# Substitution by substitution through a minibinder design

The target is the large polyvalent protein associated domain-containing protein from Nitrosomonas, possibly a single domain of it.

Target sequence: MEKKLSPHAAAAQAIRSELKKLGVKAKVTSERFSMGNAVTVYLEDINPAMMEAIKEITSKYQFGTFRAMEDYYDMNNVIHDIPQVKYVHVSNRPSAAMKDKISQALMATKYPGFDTAQPWEVSELVHNYFRNEQFWKEHLAA

Starting binder sequence: SKKFRDALEFTFDMLLGGVYNNIRSAGELREFAAMQIADFREAAKDEATPEEMRKAVEQIEQLVEKLLKRYEQ

Predicted complex (target, then binder):
């Protein structure tokens, strides 16, 4: 009679609902694989302060963490009243326009090595400033 | 090609966003990176020669190796 969502589909739906209430545009996908399940949240041009609010929301939906020193997955965040998954991935991507703004700011400062950096190195540098709260206030705030 | 470049840049953004937003261990990063490389290969399979694909994956792997150092203690 009623359709029952898998845990990963239910978690994705709950996250979509919470982010919508926050006014955040997000793409949320979910998947199951042999070693567990995951929800991935795709964000674009989210400022650092809002990212903190989003992380607080999304972290509720992951029921544990991997403990590298002890080599096991510790189920240390189980909440029986909400759908949870093994992994919640959150990605905040700068748009092309945002990358241009950051790149222009970096070129204006004549950042050493910018003109010889490999593509992945340029991306790393852009992201370093993209997540910096002070840089946002000075250069990226509308 | 534009699609190939866009797919590669998307992959860099996913890895960088993940590490700085919520990936908490080297093990999680390795699993996430494997998924990102697989997605990149599928997205770009008709947009690159085998040589171009291999070189792009090498760049992705270089980024992953750099990011893994973040989890060394």
């Amino acid at each position: 009679m009623e359709k029952k969502l898998s845990p990963h589909a239910a978690a994705a739906q709950a996250i979509r609902s919470e982010l919508k209430k926050l006014g955040v545009k997000a793409k949320v996908t979910s998947e199951r694989f042999s070693m567990g399940n995951a929800v991935t949240v795709y964000l674009e041009d989210i400022n650092p302060a809002m990212m903190e609010a989003i992380k607080e929301i999304t972290s509720k939906y992951q029921f544990g963490t991997f403990r590298a020193m002890e080599d096991y997955y510790d189920m240390n965040n189980v909440i029986h009243d909400i759908p949870q998954v093994k992994y919640v991935h959150v990605s905040n991507r700068p748009s092309a326009a945002m990358k241009d703004k950051i790149s222009q700011a970096l070129m204006a400062t004549k950042y050493p090595g910018f003109d010889t950096a490999q593509p992945w190195e340029v991306s790393e540098l852009v992201h370093n400033y993209f997540r910096n709260e002070q840089f946002w206030k000075e250069h990226l705030a509308a | 090609s534009k699609k190939f470049r866009d797919a590669l840049e998307f992959t860099f953004d996913m890895l960088l966003g993940g590490v700085y937003n919520n990936i908490r261990s080297a093990g999680e990063l390795r699993e996430f990176a494997a998924m990102q490389i697989a997605d990149f290969r599928e997205a770009a399979k008709d947009e690159a020669t085998p040589e171009e694909m291999r070189k792009a994956v090498e760049q992705i792997e270089q980024l992953v190796e750099k990011l893994l150092k973040r989890y060394e203690q």

Every structure and every effect on binding described here comes from computation, not from an experiment.

## Round 1

Q: Binder E31 hydrogen-bonds to target Y87, and binder M35 grazes the target's own E31 and H89. With E31L and M35H, would the complex be more or less stable?

A: About equally stable, by prediction. Neither new residue keeps a steady contact, which suggests that the old contacts contribute little. The starting design remains the running best.

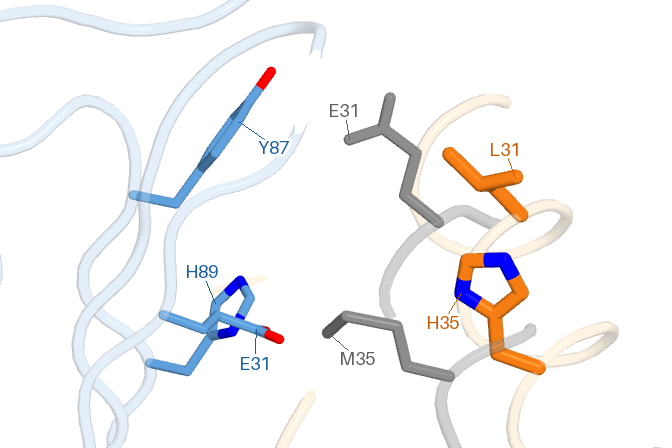
E31L and M35H near target E31, Y87 and H89, with old side chains gray, new ones orange and target residues blue. Only one of the repeated predictions is pictured each time, with dashes for its possible hydrogen bonds; the discussion ignores those that don't recur across predictions.

## Round 2

Q: Binder M14 rests against target Y42 and S91, while M35 lies at the fringe of the interface. Are M14Q and M35R tolerated without loss of affinity?

A: Yes, and predicted affinity even improves, so both enter the running best. Q14 hydrogen-bonds to target S91, and R35 has no steady partner. Binder N22 loses its bond to the target V88 backbone, and binder R24 loosens from target T65. A polar amide may suit the serine hydroxyl better than methionine does, though neither substitution is tested alone.

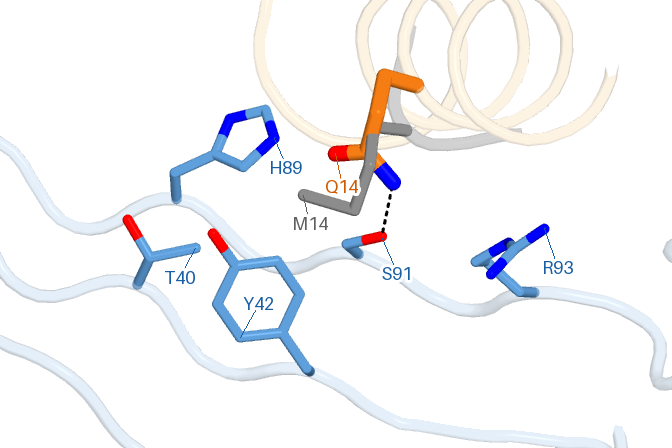
M14Q near target Y42, S91 and R93.

## Round 3

Q: Binder D13 forms salt bridges with target R93 and K99 and a hydrogen bond with H127. Binder Q62 touches and hydrogen-bonds to target W120. How would D13W with Q62S affect complex formation?

A: It is predicted to be strongly disfavoured, and no reliable binding arrangement emerges. Tryptophan probably crowds a basic site while removing its counter-charge, and serine may be too short to reach W120.

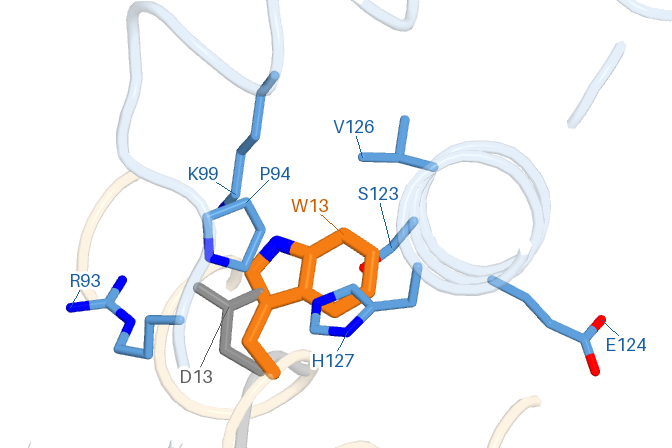
D13W laid onto the earlier pose, near target R93, K99 and H127.

## Round 4

Q: Binder E9 forms a salt bridge with target K99, while binder F32 and Q62 meet target H89 and W120, respectively. Would E9G, F32Y and Q62L make the complex more or less stable?

A: Much less stable in the model, which cannot place the binder with confidence. Glycine removes a charge and may weaken the first helix, and leucine cannot supply glutamine's hydrogen bond. The individual effects cannot be separated.

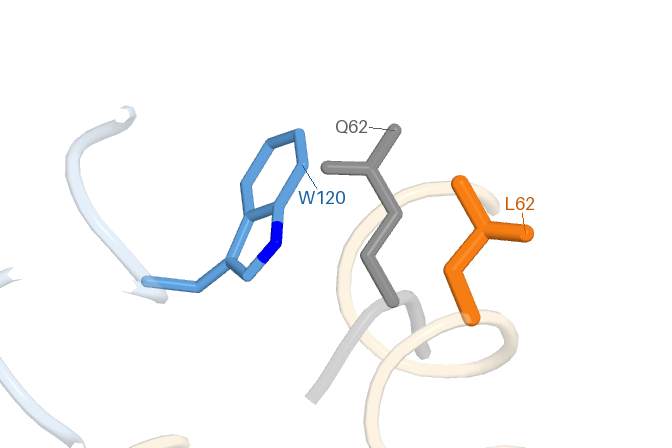
Q62L beside target W120.

## Round 5

Q: Binder R24, in a loop, brushes target T65. Binder K66, on the third helix, lies against target W120 and forms a salt bridge with E124. Are R24K and K66R tolerated?

A: No, predicted affinity falls sharply. K24 has no steady contact, while R66 keeps W120 and the salt bridge. Elsewhere, binder F12 loses target P119 and S123, and binder Q59 also loses P119. Even swaps that preserve charge can apparently disturb the neighbouring fit.

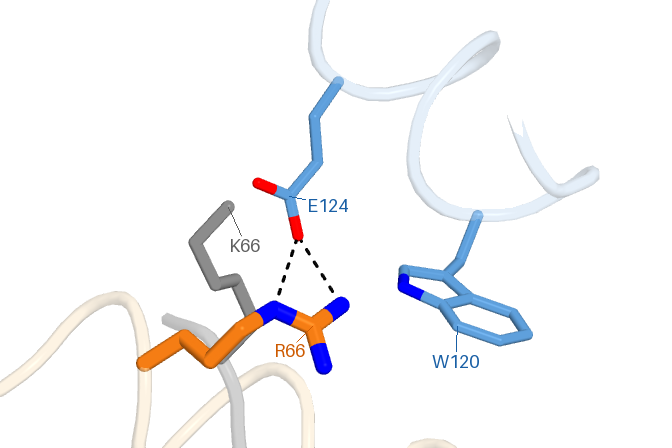
K66R beside target W120 and E124.

## Round 6

Q: Binder F12 nestles against target P119, W120 and S123, and binder N21 hydrogen-bonds to target K55. What would F12L and N21F do to complex formation?

A: It is predicted to be heavily disfavoured. Neither replacement holds a steady contact, binder N22 loses target H89 and V90, and binder Q59 loses target P119. The first helix seems to lose its grip at two separate places.

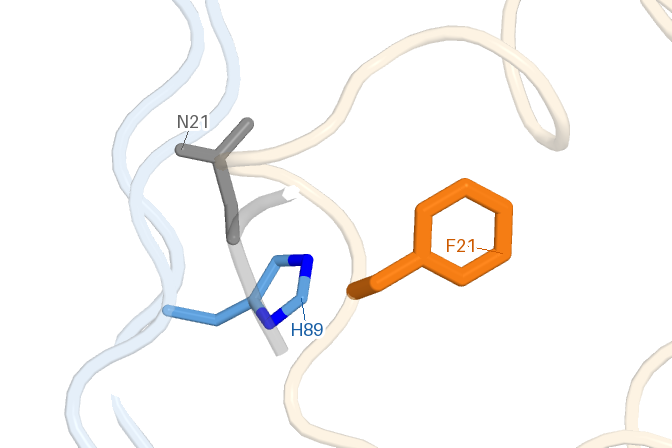
N21F near target H89, with the old binder laid onto the new pose.

## Round 7

Q: Binder R24 and E28 only skim target T65 and F66, respectively. With R24K and E28K, would the complex be more or less stable?

A: Far less stable, by prediction, with no dependable pose. Such light contacts do not explain so large a loss. R24K also appears in round 5, which casts suspicion on it, but the charge reversal at position 28 could matter too.

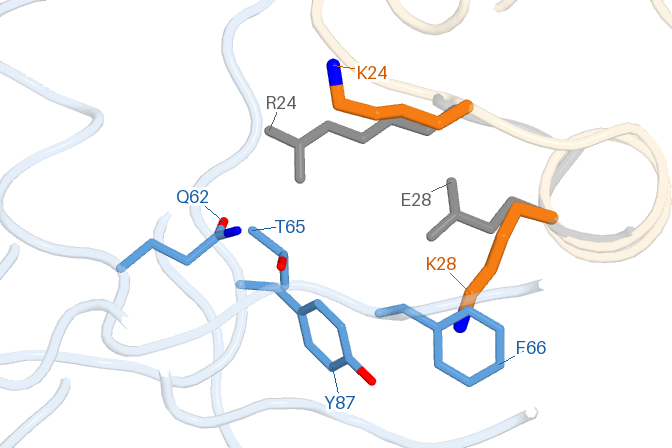
R24K and E28K laid onto the earlier pose, near target T65, F66 and Y87.

## Round 8

Q: Binder Y20 lies against target R131 and hydrogen-bonds to it, while binder R70 has no steady contact. Can the binder take Y20E and R70F without losing affinity?

A: No, the computed loss is large and the binder's placement becomes uncertain. Glutamate might seem a natural partner for arginine, but it lacks tyrosine's broad ring, which may matter more here. R70F could also contribute.

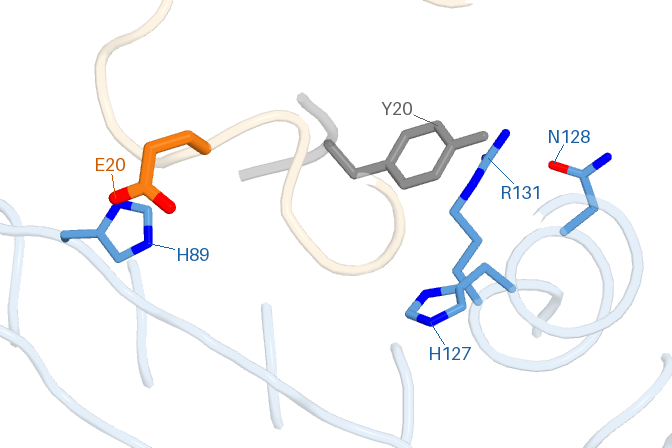
Y20E laid onto the earlier pose, near target H127, N128 and R131.

## Round 9

Q: Binder E9 pairs with target K99, and binder R70 has no lasting partner. How would complex formation respond to E9Q and R70D?

A: It is expected to be strongly disfavoured, and no convincing pose is found. Glutamine keeps glutamate's size without its charge, so the missing salt bridge is a plausible cause, although the charge reversal at position 70 cannot be excluded.

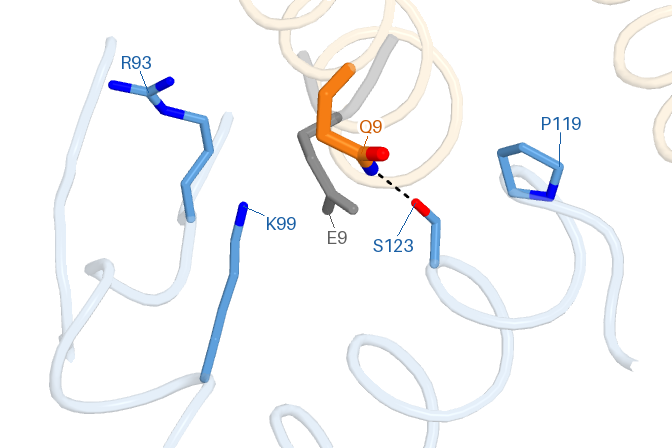
E9Q near target R93 and K99.

## Round 10

Q: Binder G17, in the first helix, scarcely reaches target V90 and H127, and binder E42 makes no steady contact. Would G17N and E42D leave the complex more or less stable?

A: More stable, by prediction, and both join the running best. N17 fits against target S91 and N92 and hydrogen-bonds to the N92 backbone, while binder N21 gains a bond to the target V90 backbone. D42 has no steady contact. Asparagine probably fills unused space along the target's strand, though its effect is not isolated.

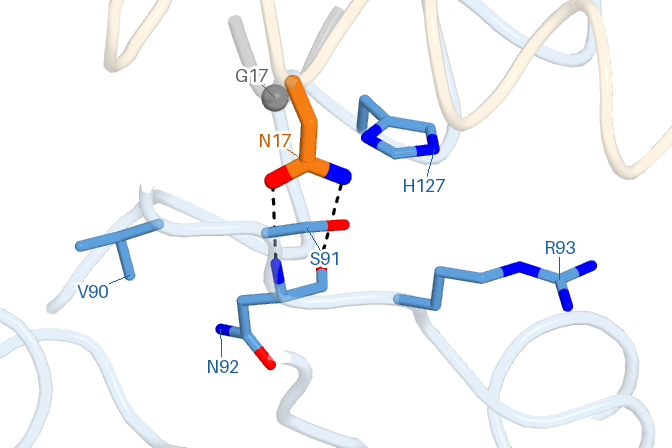
G17N near target V90, S91 and N92.

## Round 11

Q: Binder Y20 now hydrogen-bonds to target N128 and leans on R131. Binder N22 meets target H89 and the V90 backbone, and binder K66 meets target W120 and E124. Are Y20E, N22L and K66N tolerated?

A: No, modelled affinity drops steeply. The new residues still touch R131, H89 and W120, respectively, but the old hydrogen bonds and the E124 salt bridge vanish. Target R93 also trades binder F10 and D13 for Q14 and N17. Contact alone seems a poor replacement for matched polar groups.

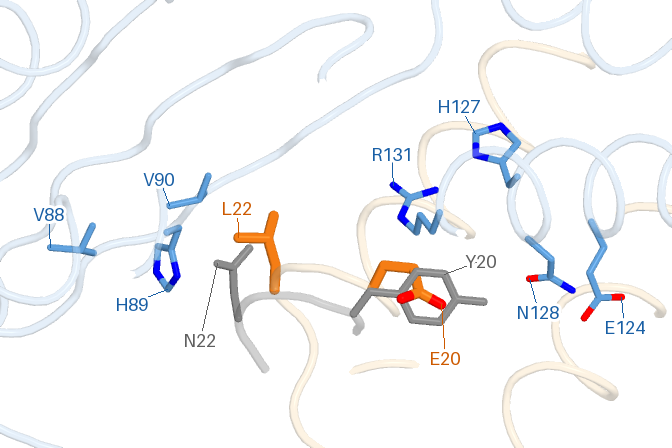
Y20E and N22L near target H89, V90, N128 and R131.

## Round 12

Q: Binder E9 pairs with target K99, and binder F12 and Q62 both contact target W120. What is the outcome of E9K, F12V and Q62L for complex formation?

A: It is predicted to be greatly disfavoured, with no trustworthy pose. Lysine probably repels K99, valine offers less packing surface than phenylalanine, and leucine gives up a hydrogen bond. Any of these could contribute.

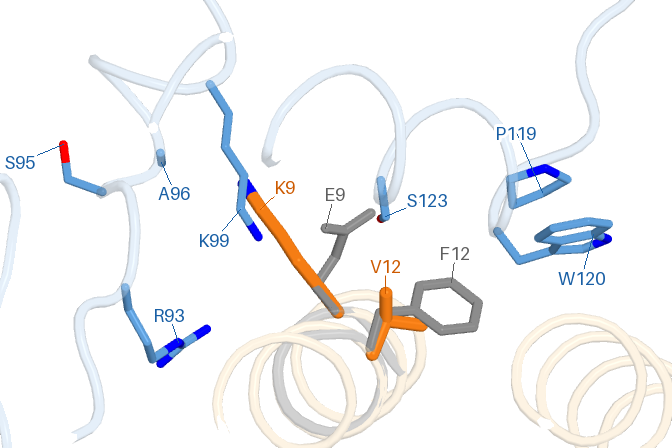
F12V and E9K laid onto the earlier pose, near target K99, P119, W120 and S123.

## Round 13

Q: Binder Y20 engages target N128 and R131. Binder Q59 sits against target P119 and W120, hydrogen-bonding to Q118 and the W120 backbone. With Y20N and Q59A, would the complex be more or less stable?

A: Much less stable in the model, and the binder shifts. N20 touches and bonds to R131, but A59 hardly reaches W120. Binder F10 and D13 lose target R93, while binder N17 and N21 gain strand contacts. The shorter side chains may let the binder slip into a poorer position.

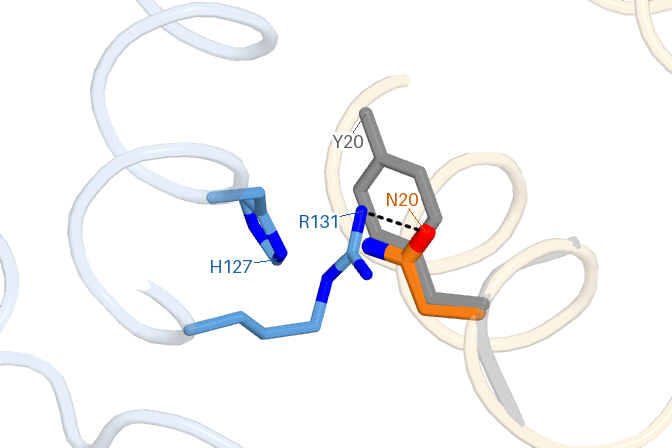
Y20N near target H127 and R131, with the old binder laid onto the new pose.

## Round 14

Q: Binder N21 and N22 both hydrogen-bond to the target V90 backbone, and touch target K55 and H89, respectively. Are N21W and N22D tolerated without loss of affinity?

A: No, predicted affinity falls a long way and the pose is unresolved. Tryptophan may be too bulky here, and aspartate lacks the amide with which asparagine can donate a hydrogen bond.

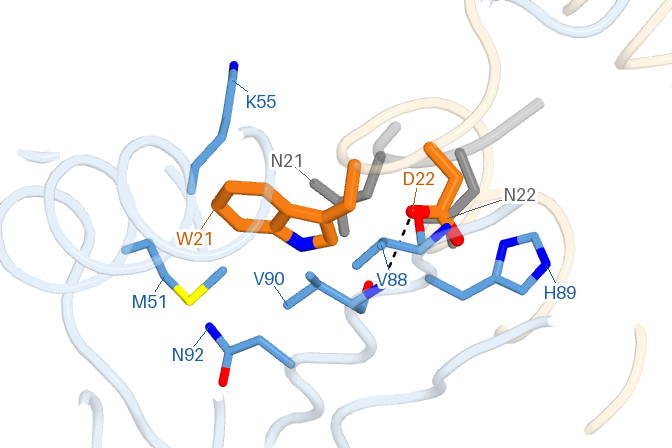
N21W and N22D near target K55, H89 and V90.

## Round 15

Q: Binder L16 lies against target S123, E124 and H127, and binder K66 against target W120 and E124. How would L16V and K66R affect complex formation?

A: It is predicted to be strongly disfavoured. V16 retains only H127, and R66 leaves W120 while forming salt bridges with target E121 and E124. Binder Q59 loses target P119, and binder Q62 loses its bond to W120. The extra charge pair apparently cannot make up for the lost packing.

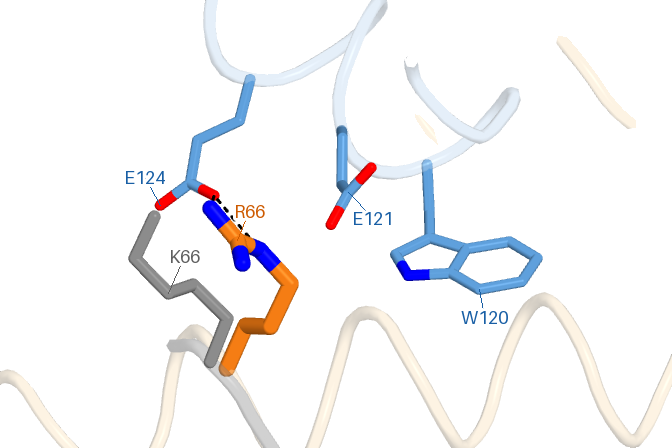
K66R near target W120, E121 and E124.

## Round 16

Q: Binder K66 touches target W120 and forms a salt bridge with E124, while the binder's own K55 and R70 have no steady contacts. Would K55R, K66H and R70M make the complex more or less stable?

A: More stable, by prediction, and all three pass into the running best. H66 rests against both W120 and E124, with a hydrogen bond replacing the salt bridge. R55 and M70 make no steady contact, and binder Q59 loses its packing against W120. A compact ring may suit this spot better than a flexible chain, but the gain belongs to the three substitutions together.

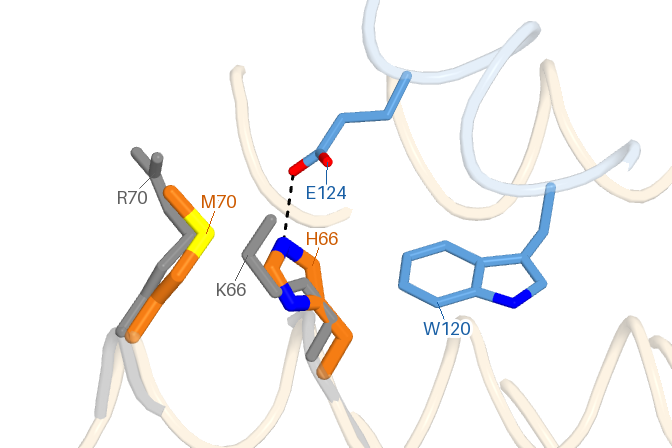
K66H and R70M with target W120 and E124.

## Round 17

Q: Binder E9 and D13 both pair with target K99, and D13 also holds target R93 and H127. Are E9Q and D13G tolerated?

A: No, expected affinity drops greatly and the binder cannot be placed reliably. Both negative charges facing this basic patch disappear, which is the likely cause, and glycine may also loosen the helix.

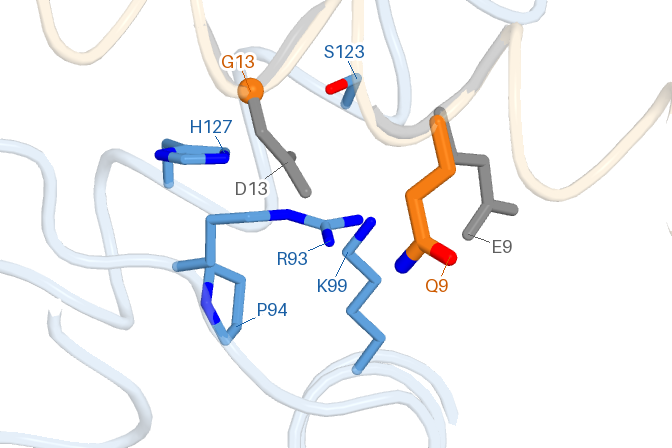
D13G and E9Q laid onto the earlier pose, near target R93, K99 and H127.

## Round 18

Q: Binder F12 and Q59 engage target P119 and W120, while binder D13 holds target R93, K99 and H127. What would F12L, D13P and Q59F do to complex formation?

A: It is predicted to be heavily disfavoured, without a credible pose. Proline removes the charge and probably distorts the first helix, while the other substitutions give up an aromatic ring at position 12 and a hydrogen-bonding amide at 59.

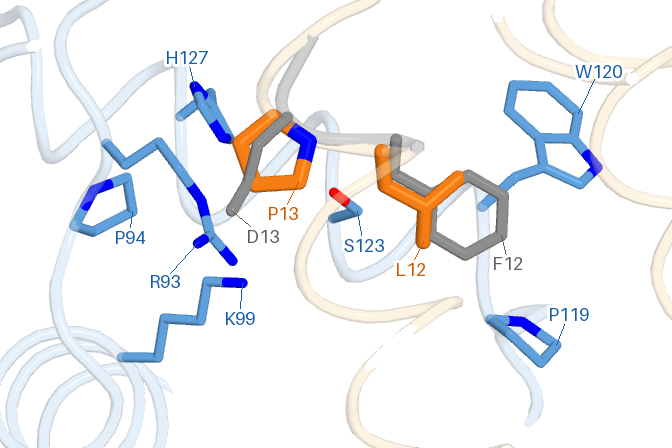
D13P and F12L laid onto the earlier pose, near target R93, K99, P119 and W120.

## Round 19

Q: Binder E9 pairs with target K99, and binder Q14 hydrogen-bonds to target S91. With E9Q and Q14H, would the complex be more or less stable?

A: Far less stable in the model, with the pose in doubt. Every variant lacking the charge at position 9 fares badly, which points to that salt bridge, though none changes E9 alone. Histidine may also fit S91 poorly.

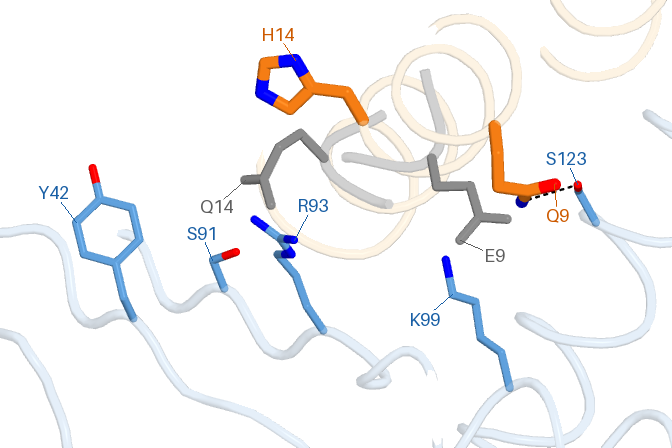
E9Q and Q14H near target Y42, S91, R93 and K99.

## What this target wants from a binder

The overall best is the design from round 16, which carries M14Q, G17N, M35R, E42D, K55R, K66H and R70M. It is predicted to bind far better than the starting design, and its interface is modelled with confidence.

Final binder sequence: SKKFRDALEFTFDQLLNGVYNNIRSAGELREFAARQIADFRDAAKDEATPEEMRRAVEQIEQLVEHLLKMYEQ

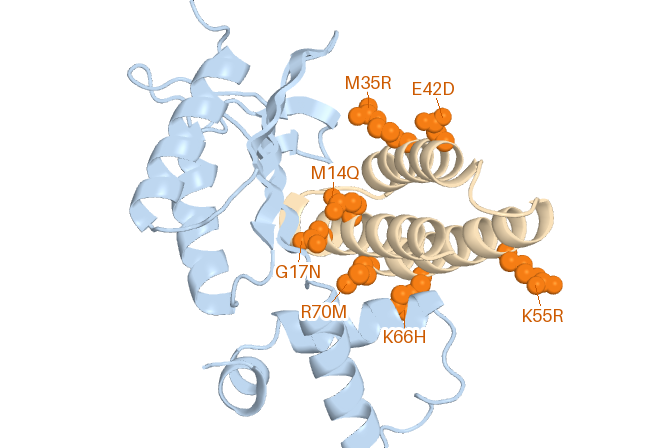
The whole final complex, with the target pale blue, the binder pale orange and side chains that differ from the start as orange spheres.

The predictions favour a first helix that matches several neighbouring surfaces. Acidic binder E9 and D13 face the basic patch of target R93 and K99, with binder F10 resting on R93. Large hydrophobic binder F12 and L16 cover the target helix from P119 to H127, and aromatic binder Y20 reaches target N128 and R131. Neutral amides at binder positions 14, 17, 21 and 22 hydrogen-bond along the target strand from V90 to N92, mostly to its backbone.

On the third helix, the predictions favour surrounding target W120 with glutamines at 59 and 62, leucine at 63 and histidine at 66, which also bonds to target E124.

They disfavour designs that remove the acids at 9 or 13, shrink 12, 16 or 20, or put hydrophobic groups in place of the amides at 21, 22, 59 or 62. Even the conservative R24K and K66R appear only in much poorer designs. Because every round combines substitutions, these preferences for single positions remain inferences.